Design review: a nanobody against dynein light chain

The target is a eukaryotic dynein light chain: MTSPPPSKKVVIKASDIPEHMQQEAINVAISALEKHKILRDVAAFIKTEFDRKYSPTWHCVVGRSFGSYVTYETRRFTYFYVGPAAVLLFKAG

The starting binder is a nanobody (VHH): QLQLVESGGGLVQAGGSMRLSCAASRNVASLEVGWHRQAPGKQRELVAKILSGYPTYADSVKGRFTISRDNTKNTVYLQMNSLKVEDTAVYYCAAVNYIIQEAYWGQGTQVTVSS

Backbone model:
Amino acid sequence: MTSPPPSKKVVIKASDIPEHMQQEAINVAISALEKHKILRDVAAFIKTEFDRKYSPTWHCVVGRSFGSYVTYETRRFTYFYVGPAAVLLFKAG
Amino acid sequence: QLQLVESGGGLVQAGGSMRLSCAASRNVASLEVGWHRQAPGKQRELVAKILSGYPTYADSVKGRFTISRDNTKNTVYLQMNSLKVEDTAVYYCAAVNYIIQEAYWGQGTQVTVSS
């Protein structure tokens, strides 16, 4: 039986977050990108799910290319790509 | 090593229902698990998948098929209702770990829908 490749390429660029939350961030991002065409709606979906699952306040940026510099709650930061989409997700405030 | 075993396939009349099961050898709660199908002479296509409680369905099966998971049994189900002859295919269970970029496939179960 052939083994088709995974449908999305994920690359973790920077991570200061528990492994189970990193996995959840990736899973939610993949689902958000499949459900929404507008990147702002993708970011809103990810942020809203993390507020619900891990308590407020999370922030999410989704785009193709951007610089960022943020202060975040220790162990509550991840930056990764799903295909061409960069996802920044962190808790602050 | 993750092993996936499909069951529940067989013969069914058009309009009927059938439930497929995919038993995993280990916990798959954090993985994307889903069903693909391949009809003779056609490419394998996604039917349904579930990732962290978010199901996704192919347009051709929306409203007729439901994917669910029971993490206490390491099992993922595909409930297929209102079956059509064009649903005839080998159905494969697949699981994906996106962090390590690995995919796992079962051997498939035949579903045949007769008119």

Numbering is sequential along each chain and follows no antibody scheme. All structures are computed, and every verdict on binding is a prediction from a modelled interface, with nothing measured.

The site joins a helical face of the target to its proline-rich N-terminal stretch. On the helices, binder Lys49 forms a salt bridge with target Glu34, Leu51 rests on target Asn27 and Ile30, and Ser52 and Tyr54 hydrogen-bond to target Glu24 and Glu49 respectively. From CDR3, Tyr98 spans the N-terminal stretch and target Ile30, while Ile99 lies against target Gln23 and Ile26. Each mutant is built on the best design so far, the incumbent, and compared with it.

The prediction for Glu32→Leu in CDR1 is strongly affinity-reducing. Binder Glu32 sits near the like charge of target Glu34, so removing it looks helpful, yet the mutant cannot be placed reliably on the target. The contacts do not explain why. The starting design stays.

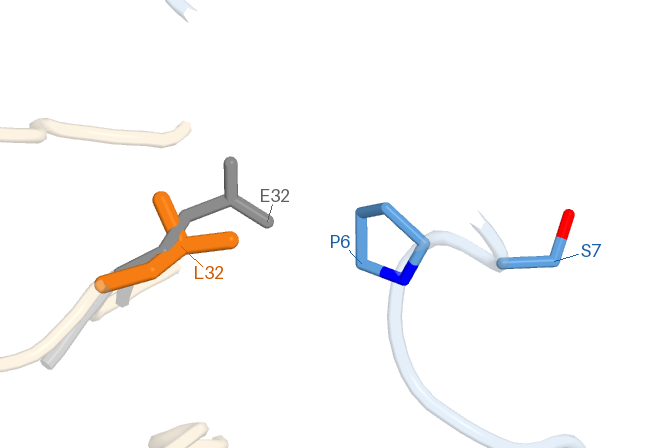
Glu32→Leu, with the old side chain in gray, the new one in orange, and target Pro6 and Ser7 in blue. Only one of the repeated predictions is pictured each time, with dashes for its possible hydrogen bonds; only those that persist from model to model count as bonds in the text.

The Ala103→Gly mutant in CDR3, set against the incumbent, is a stronger predicted binder. Alanine only grazes target Pro4, and glycine brushes Ser3 and Pro4, while binder Tyr54 loses its packing against target Glu49. These contacts hardly account for a gain, though glycine may let the loop settle more easily beside the target's N-terminus. Gly103 is carried forward.

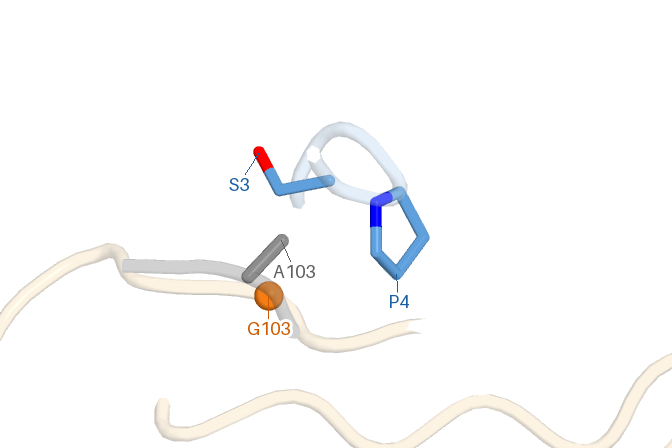
Ala103→Gly with target Ser3 and Pro4.

With Tyr98→Gln in CDR3, the binder is predicted to underperform the incumbent. The tyrosine lies against target Pro6, Lys8, Val10 and Ile30 and hydrogen-bonds to Ser7, whereas the mutant has no dependable placement. A flexible amide probably cannot cover this largely nonpolar patch as the ring does.

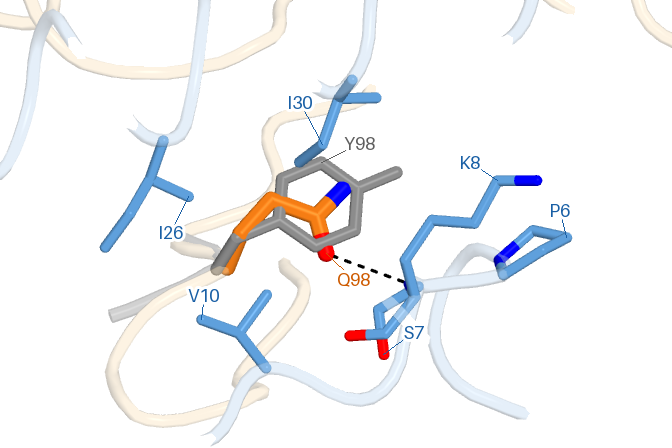
Tyr98→Gln with target Pro6, Ser7, Lys8, Val10 and Ile30.

Ser30→Tyr in CDR1 leaves the computed stability of the complex about unchanged. Both residues touch target Gln23 and make a backbone hydrogen bond with Asn27. Tyrosine adds another backbone bond, with Gln23, to no evident benefit, so Ser30 stays.

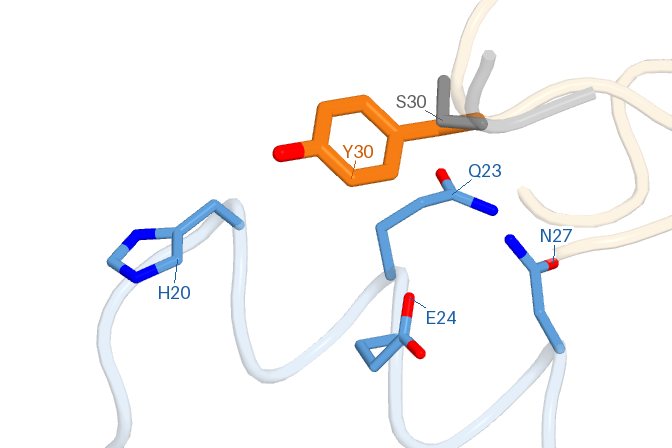
Ser30→Tyr with target His20, Gln23, Glu24 and Asn27.

Glu102→Trp in CDR3 is predicted to reduce affinity sharply. The glutamate has no lasting contact with the target, yet the mutant's position becomes uncertain. Lost contacts cannot explain this; the bulky indole or the missing charge may disturb the loop.

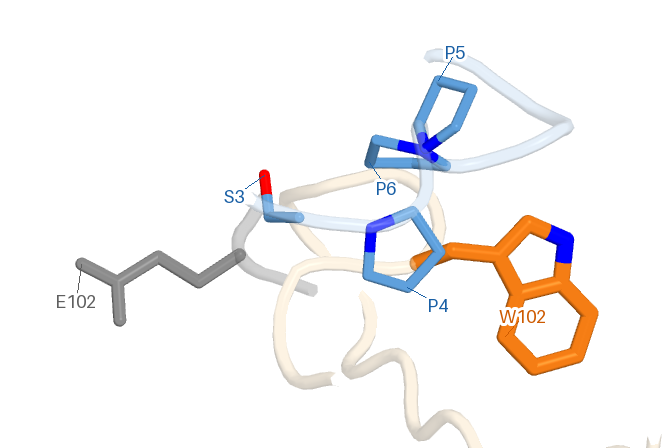
Glu102→Trp, laid onto the earlier design's pose, with target Ser3, Pro4, Pro5 and Pro6.

The mutant combining Ala94→Val and Tyr98→Glu in CDR3 is a far weaker predicted binder than the incumbent. Ala94 had rested on target Pro4, and Tyr98 on the patch around target Pro6 and Ile30, but no convincing arrangement now emerges. A charge on that patch is plausibly costly, although valine may contribute too.

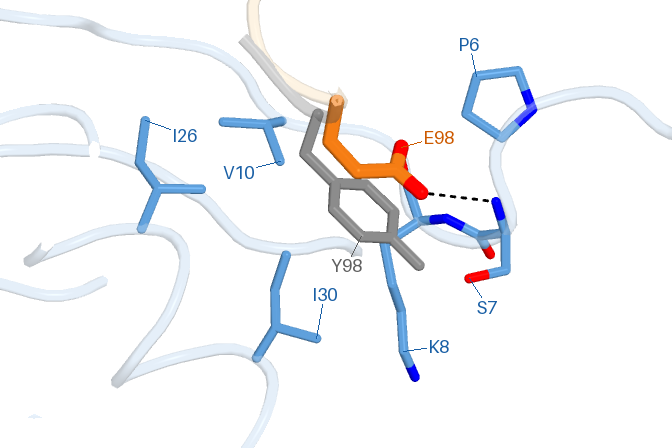
Tyr98→Glu with target Pro6, Ser7, Lys8, Val10 and Ile30.

Assessed again, now alongside Gly103, Glu32→Leu is predicted to underperform the incumbent by a wide margin. Removing the charge near target Glu34 once more leaves the binding mode unresolved. The repeat suggests that binder Glu32 has a role its contacts do not show, or that leucine is unsuitable here.

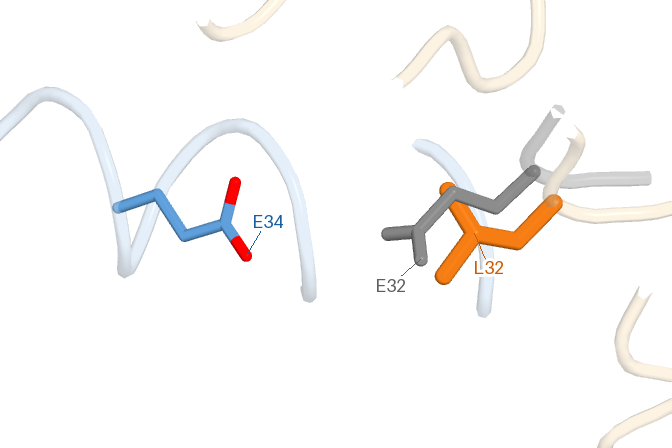
Glu32→Leu with target Glu34.

Together, Leu51→His in CDR2 and Tyr104→Ile in CDR3 destabilize the modelled complex. Leu51 had covered target Asn27 and Ile30, with a backbone hydrogen bond to Ser31, while Tyr104 only skimmed target Pro4. The new contacts cannot be read with confidence. Polar histidine may suit target Ile30 poorly, but neither edit is tested alone.

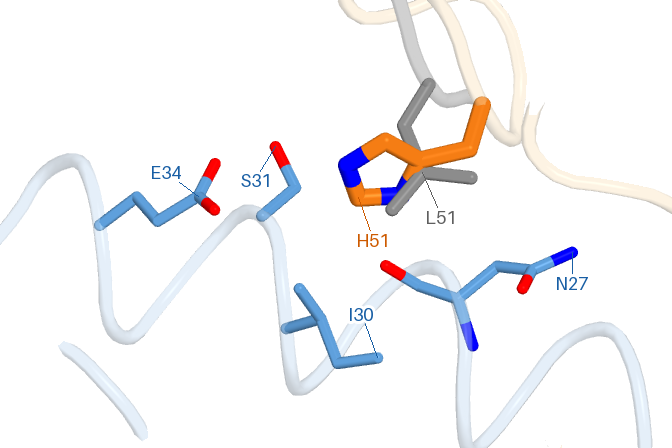
Leu51→His with target Asn27, Ile30, Ser31 and Glu34.

The prediction for Tyr98→Phe is affinity-reducing. Phenylalanine still meets target Lys8 and Ile30 but gives up Pro6, Val10 and the hydrogen bond to Ser7. Binder Ser30 also loses its backbone bond with target Asn27, and new contacts from binder Ser52 to target Asn27 and binder Gln101 to target Lys9 do not compensate. The hydroxyl seems to help seat the ring, and Tyr98 stays.

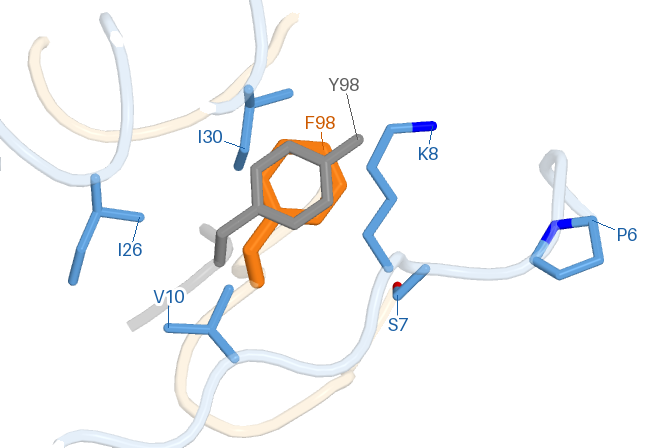
Tyr98→Phe with target Pro6, Ser7, Lys8, Val10 and Ile30.

Set against the incumbent, the CDR2 mutant with Leu51→Ile and Gly53→Arg is a stronger predicted binder. Isoleucine keeps the packing against target Asn27 and Ile30, though not the backbone bond to Ser31. Where glycine made no persistent contact, Arg53 forms a salt bridge with target Glu49 and lies along target Arg52 despite their like charges. Binder Tyr54 also regains its packing against Glu49. The salt bridge is a plausible source of the gain, but the edits are not separated. Both are carried forward.

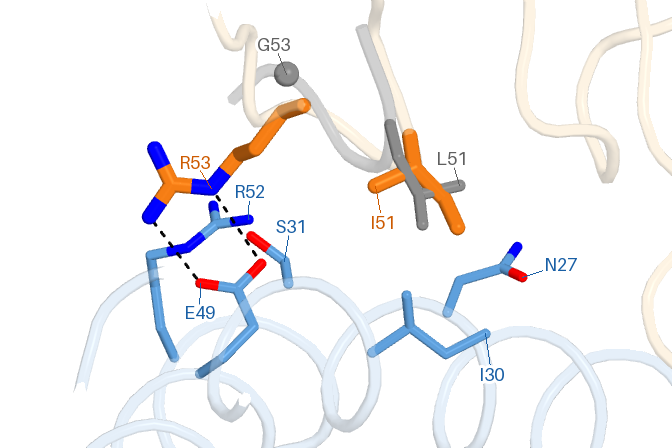
Leu51→Ile and Gly53→Arg with target Asn27, Ile30, Ser31, Glu49 and Arg52.

With Ile51→Leu and Gly103→Arg, the binder is expected to fall far short of the incumbent. Leucine touches target Asn27 and Ile30 just as isoleucine does, while Arg103 loses glycine's backbone hydrogen bond to target Ser3 and finds no stable partner. That points toward position 103 without proving it responsible.

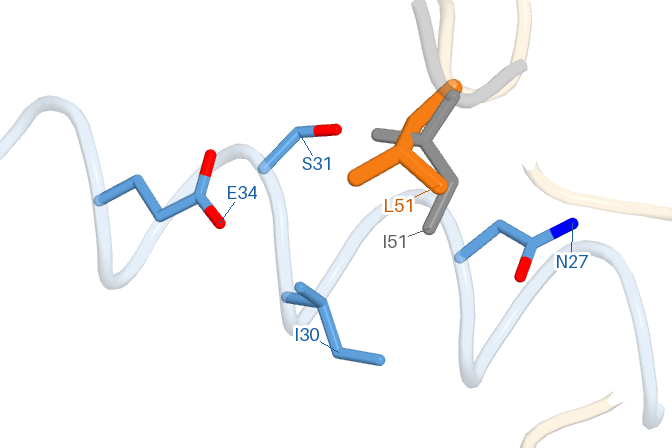
Ile51→Leu with target Asn27, Ile30, Ser31 and Glu34.

Lys49→Asn with Ser52→Arg, both in CDR2, greatly destabilizes the modelled complex. The old residues supplied a salt bridge to target Glu34 and a hydrogen bond to target Glu24, and the mutant has no trustworthy fit. Neutral, shorter asparagine cannot replace the ion pair, but either edit could drive the loss.

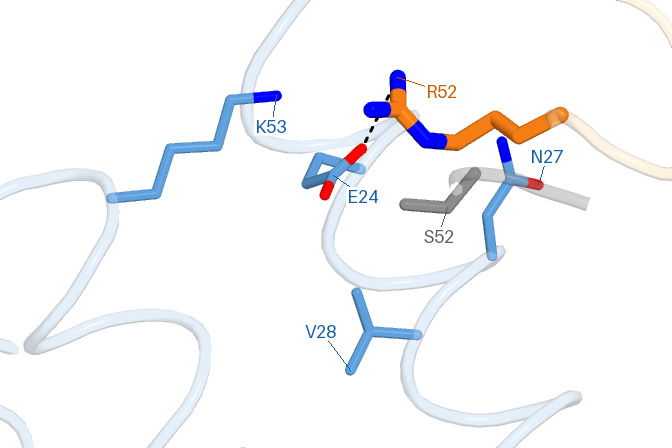
Ser52→Arg with target Glu24, Asn27, Val28 and Lys53.

For Ser52→Arg alone, the prediction is a large drop in affinity. Arginine replaces the hydrogen bond to target Glu24 with packing and a salt bridge, and binder Thr56 and Trp105 gain contacts with target Glu34 and Met1 respectively. However, binder Arg53 no longer rests on target Arg52, nor binder Ile99 on target Ile26. The long side chain may shift the binder at a cost the salt bridge cannot repay.

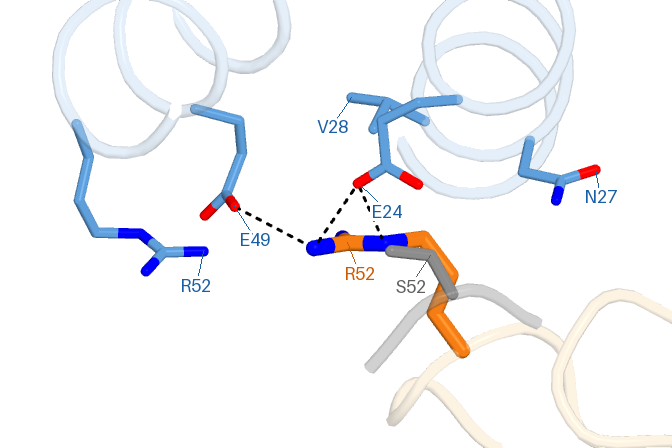
Ser52→Arg with target Glu24, Asn27, Val28, Glu49 and Arg52.

The Tyr54→Phe mutant in CDR2 is predicted to bind more strongly than the incumbent. The ring keeps its contacts with target Ser31, Lys35, Phe45 and Glu49 and loses only the hydrogen bond to Glu49. With binder Arg53 already pairing with that glutamate, the hydroxyl may not have repaid the cost of shedding its water. Phe54 is carried forward.

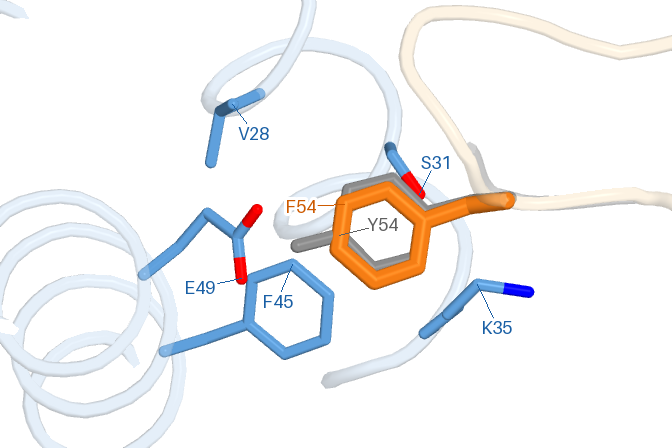
Tyr54→Phe with target Ser31, Lys35, Phe45 and Glu49.

With Ser30→Gly, the binder is computed to perform much like the incumbent. Packing against target Gln23 goes, but the backbone hydrogen bonds with Gln23 and Asn27 remain. As with tyrosine here, the main chain appears to matter more than the side chain. Ser30 is retained.

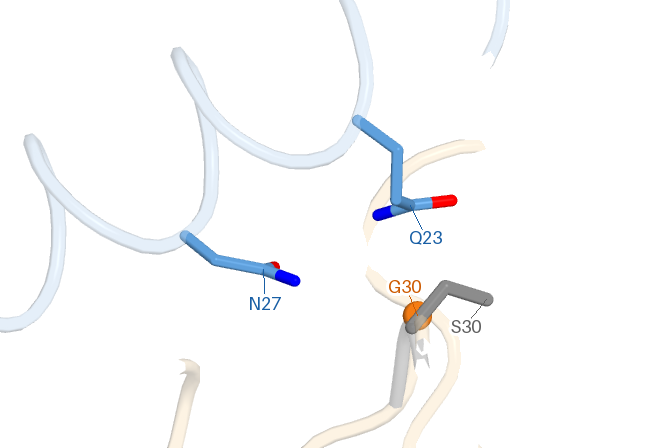
Ser30→Gly with target Gln23 and Asn27.

Asn97→Tyr in CDR3 leaves the predicted stability of the complex essentially unchanged. A glancing contact with target Gln23 becomes a hydrogen bond, which perhaps only replaces one with water. The edit is not kept.

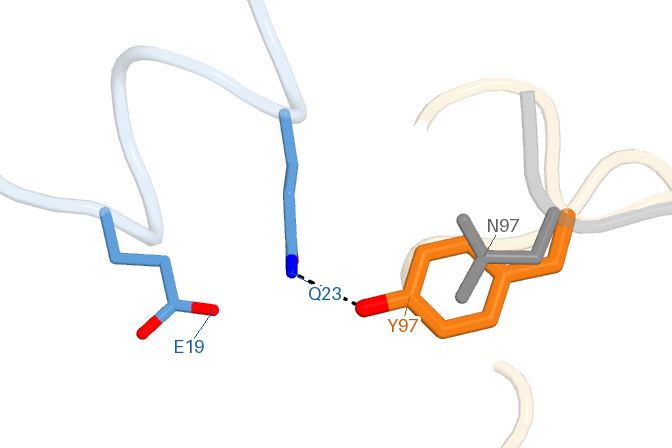
Asn97→Tyr with target Glu19 and Gln23.

The best design overall carries Leu51→Ile, Gly53→Arg, Tyr54→Phe and Ala103→Gly. It is predicted to bind far better than the starting design, and its interface is modelled with confidence.

Its sequence is: QLQLVESGGGLVQAGGSMRLSCAASRNVASLEVGWHRQAPGKQRELVAKIISRFPTYADSVKGRFTISRDNTKNTVYLQMNSLKVEDTAVYYCAAVNYIIQEGYWGQGTQVTVSS

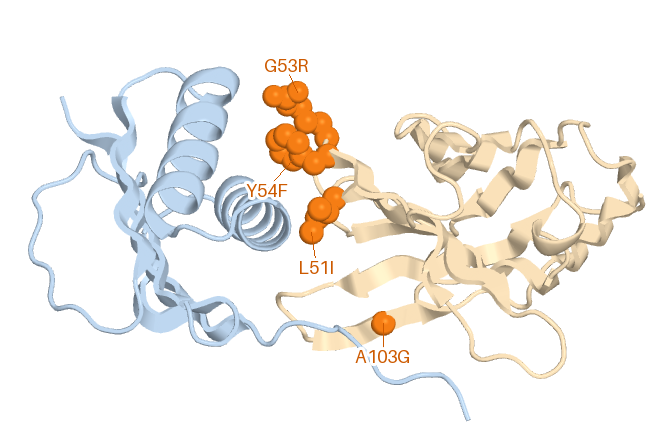
The final complex, with the target in pale blue, the binder in pale orange and the side chains that differ from the start as orange spheres.

On the target's helices, the predictions favor a CDR2 that mixes nonpolar packing with well-placed positive charge. That means an aliphatic residue at binder position 51 against target Asn27 and Ile30, and phenylalanine at 54 against target Lys35 and Phe45. Binder Lys49 and Arg53 pair with target Glu34 and Glu49, while small, polar Ser52 meets target Glu24. Toward the target's N-terminus, they favor tyrosine at binder position 98, linking target Pro6 and Lys8 to Ile30, and glycine at 103. Binder Val96 and Ile99 add nonpolar contacts but are untested, and positions 30 and 97 tolerate the edits tried.

The predictions argue against glutamine or phenylalanine at binder position 98, arginine at 52, leucine at 32 and tryptophan at 102. Glutamate at 98, histidine at 51, asparagine at 49 and arginine at 103 are also suspect, though seen only in paired edits. Adding a salt bridge or removing a like charge does not by itself improve predicted binding here, and the favored designs keep their packing on both parts of the site.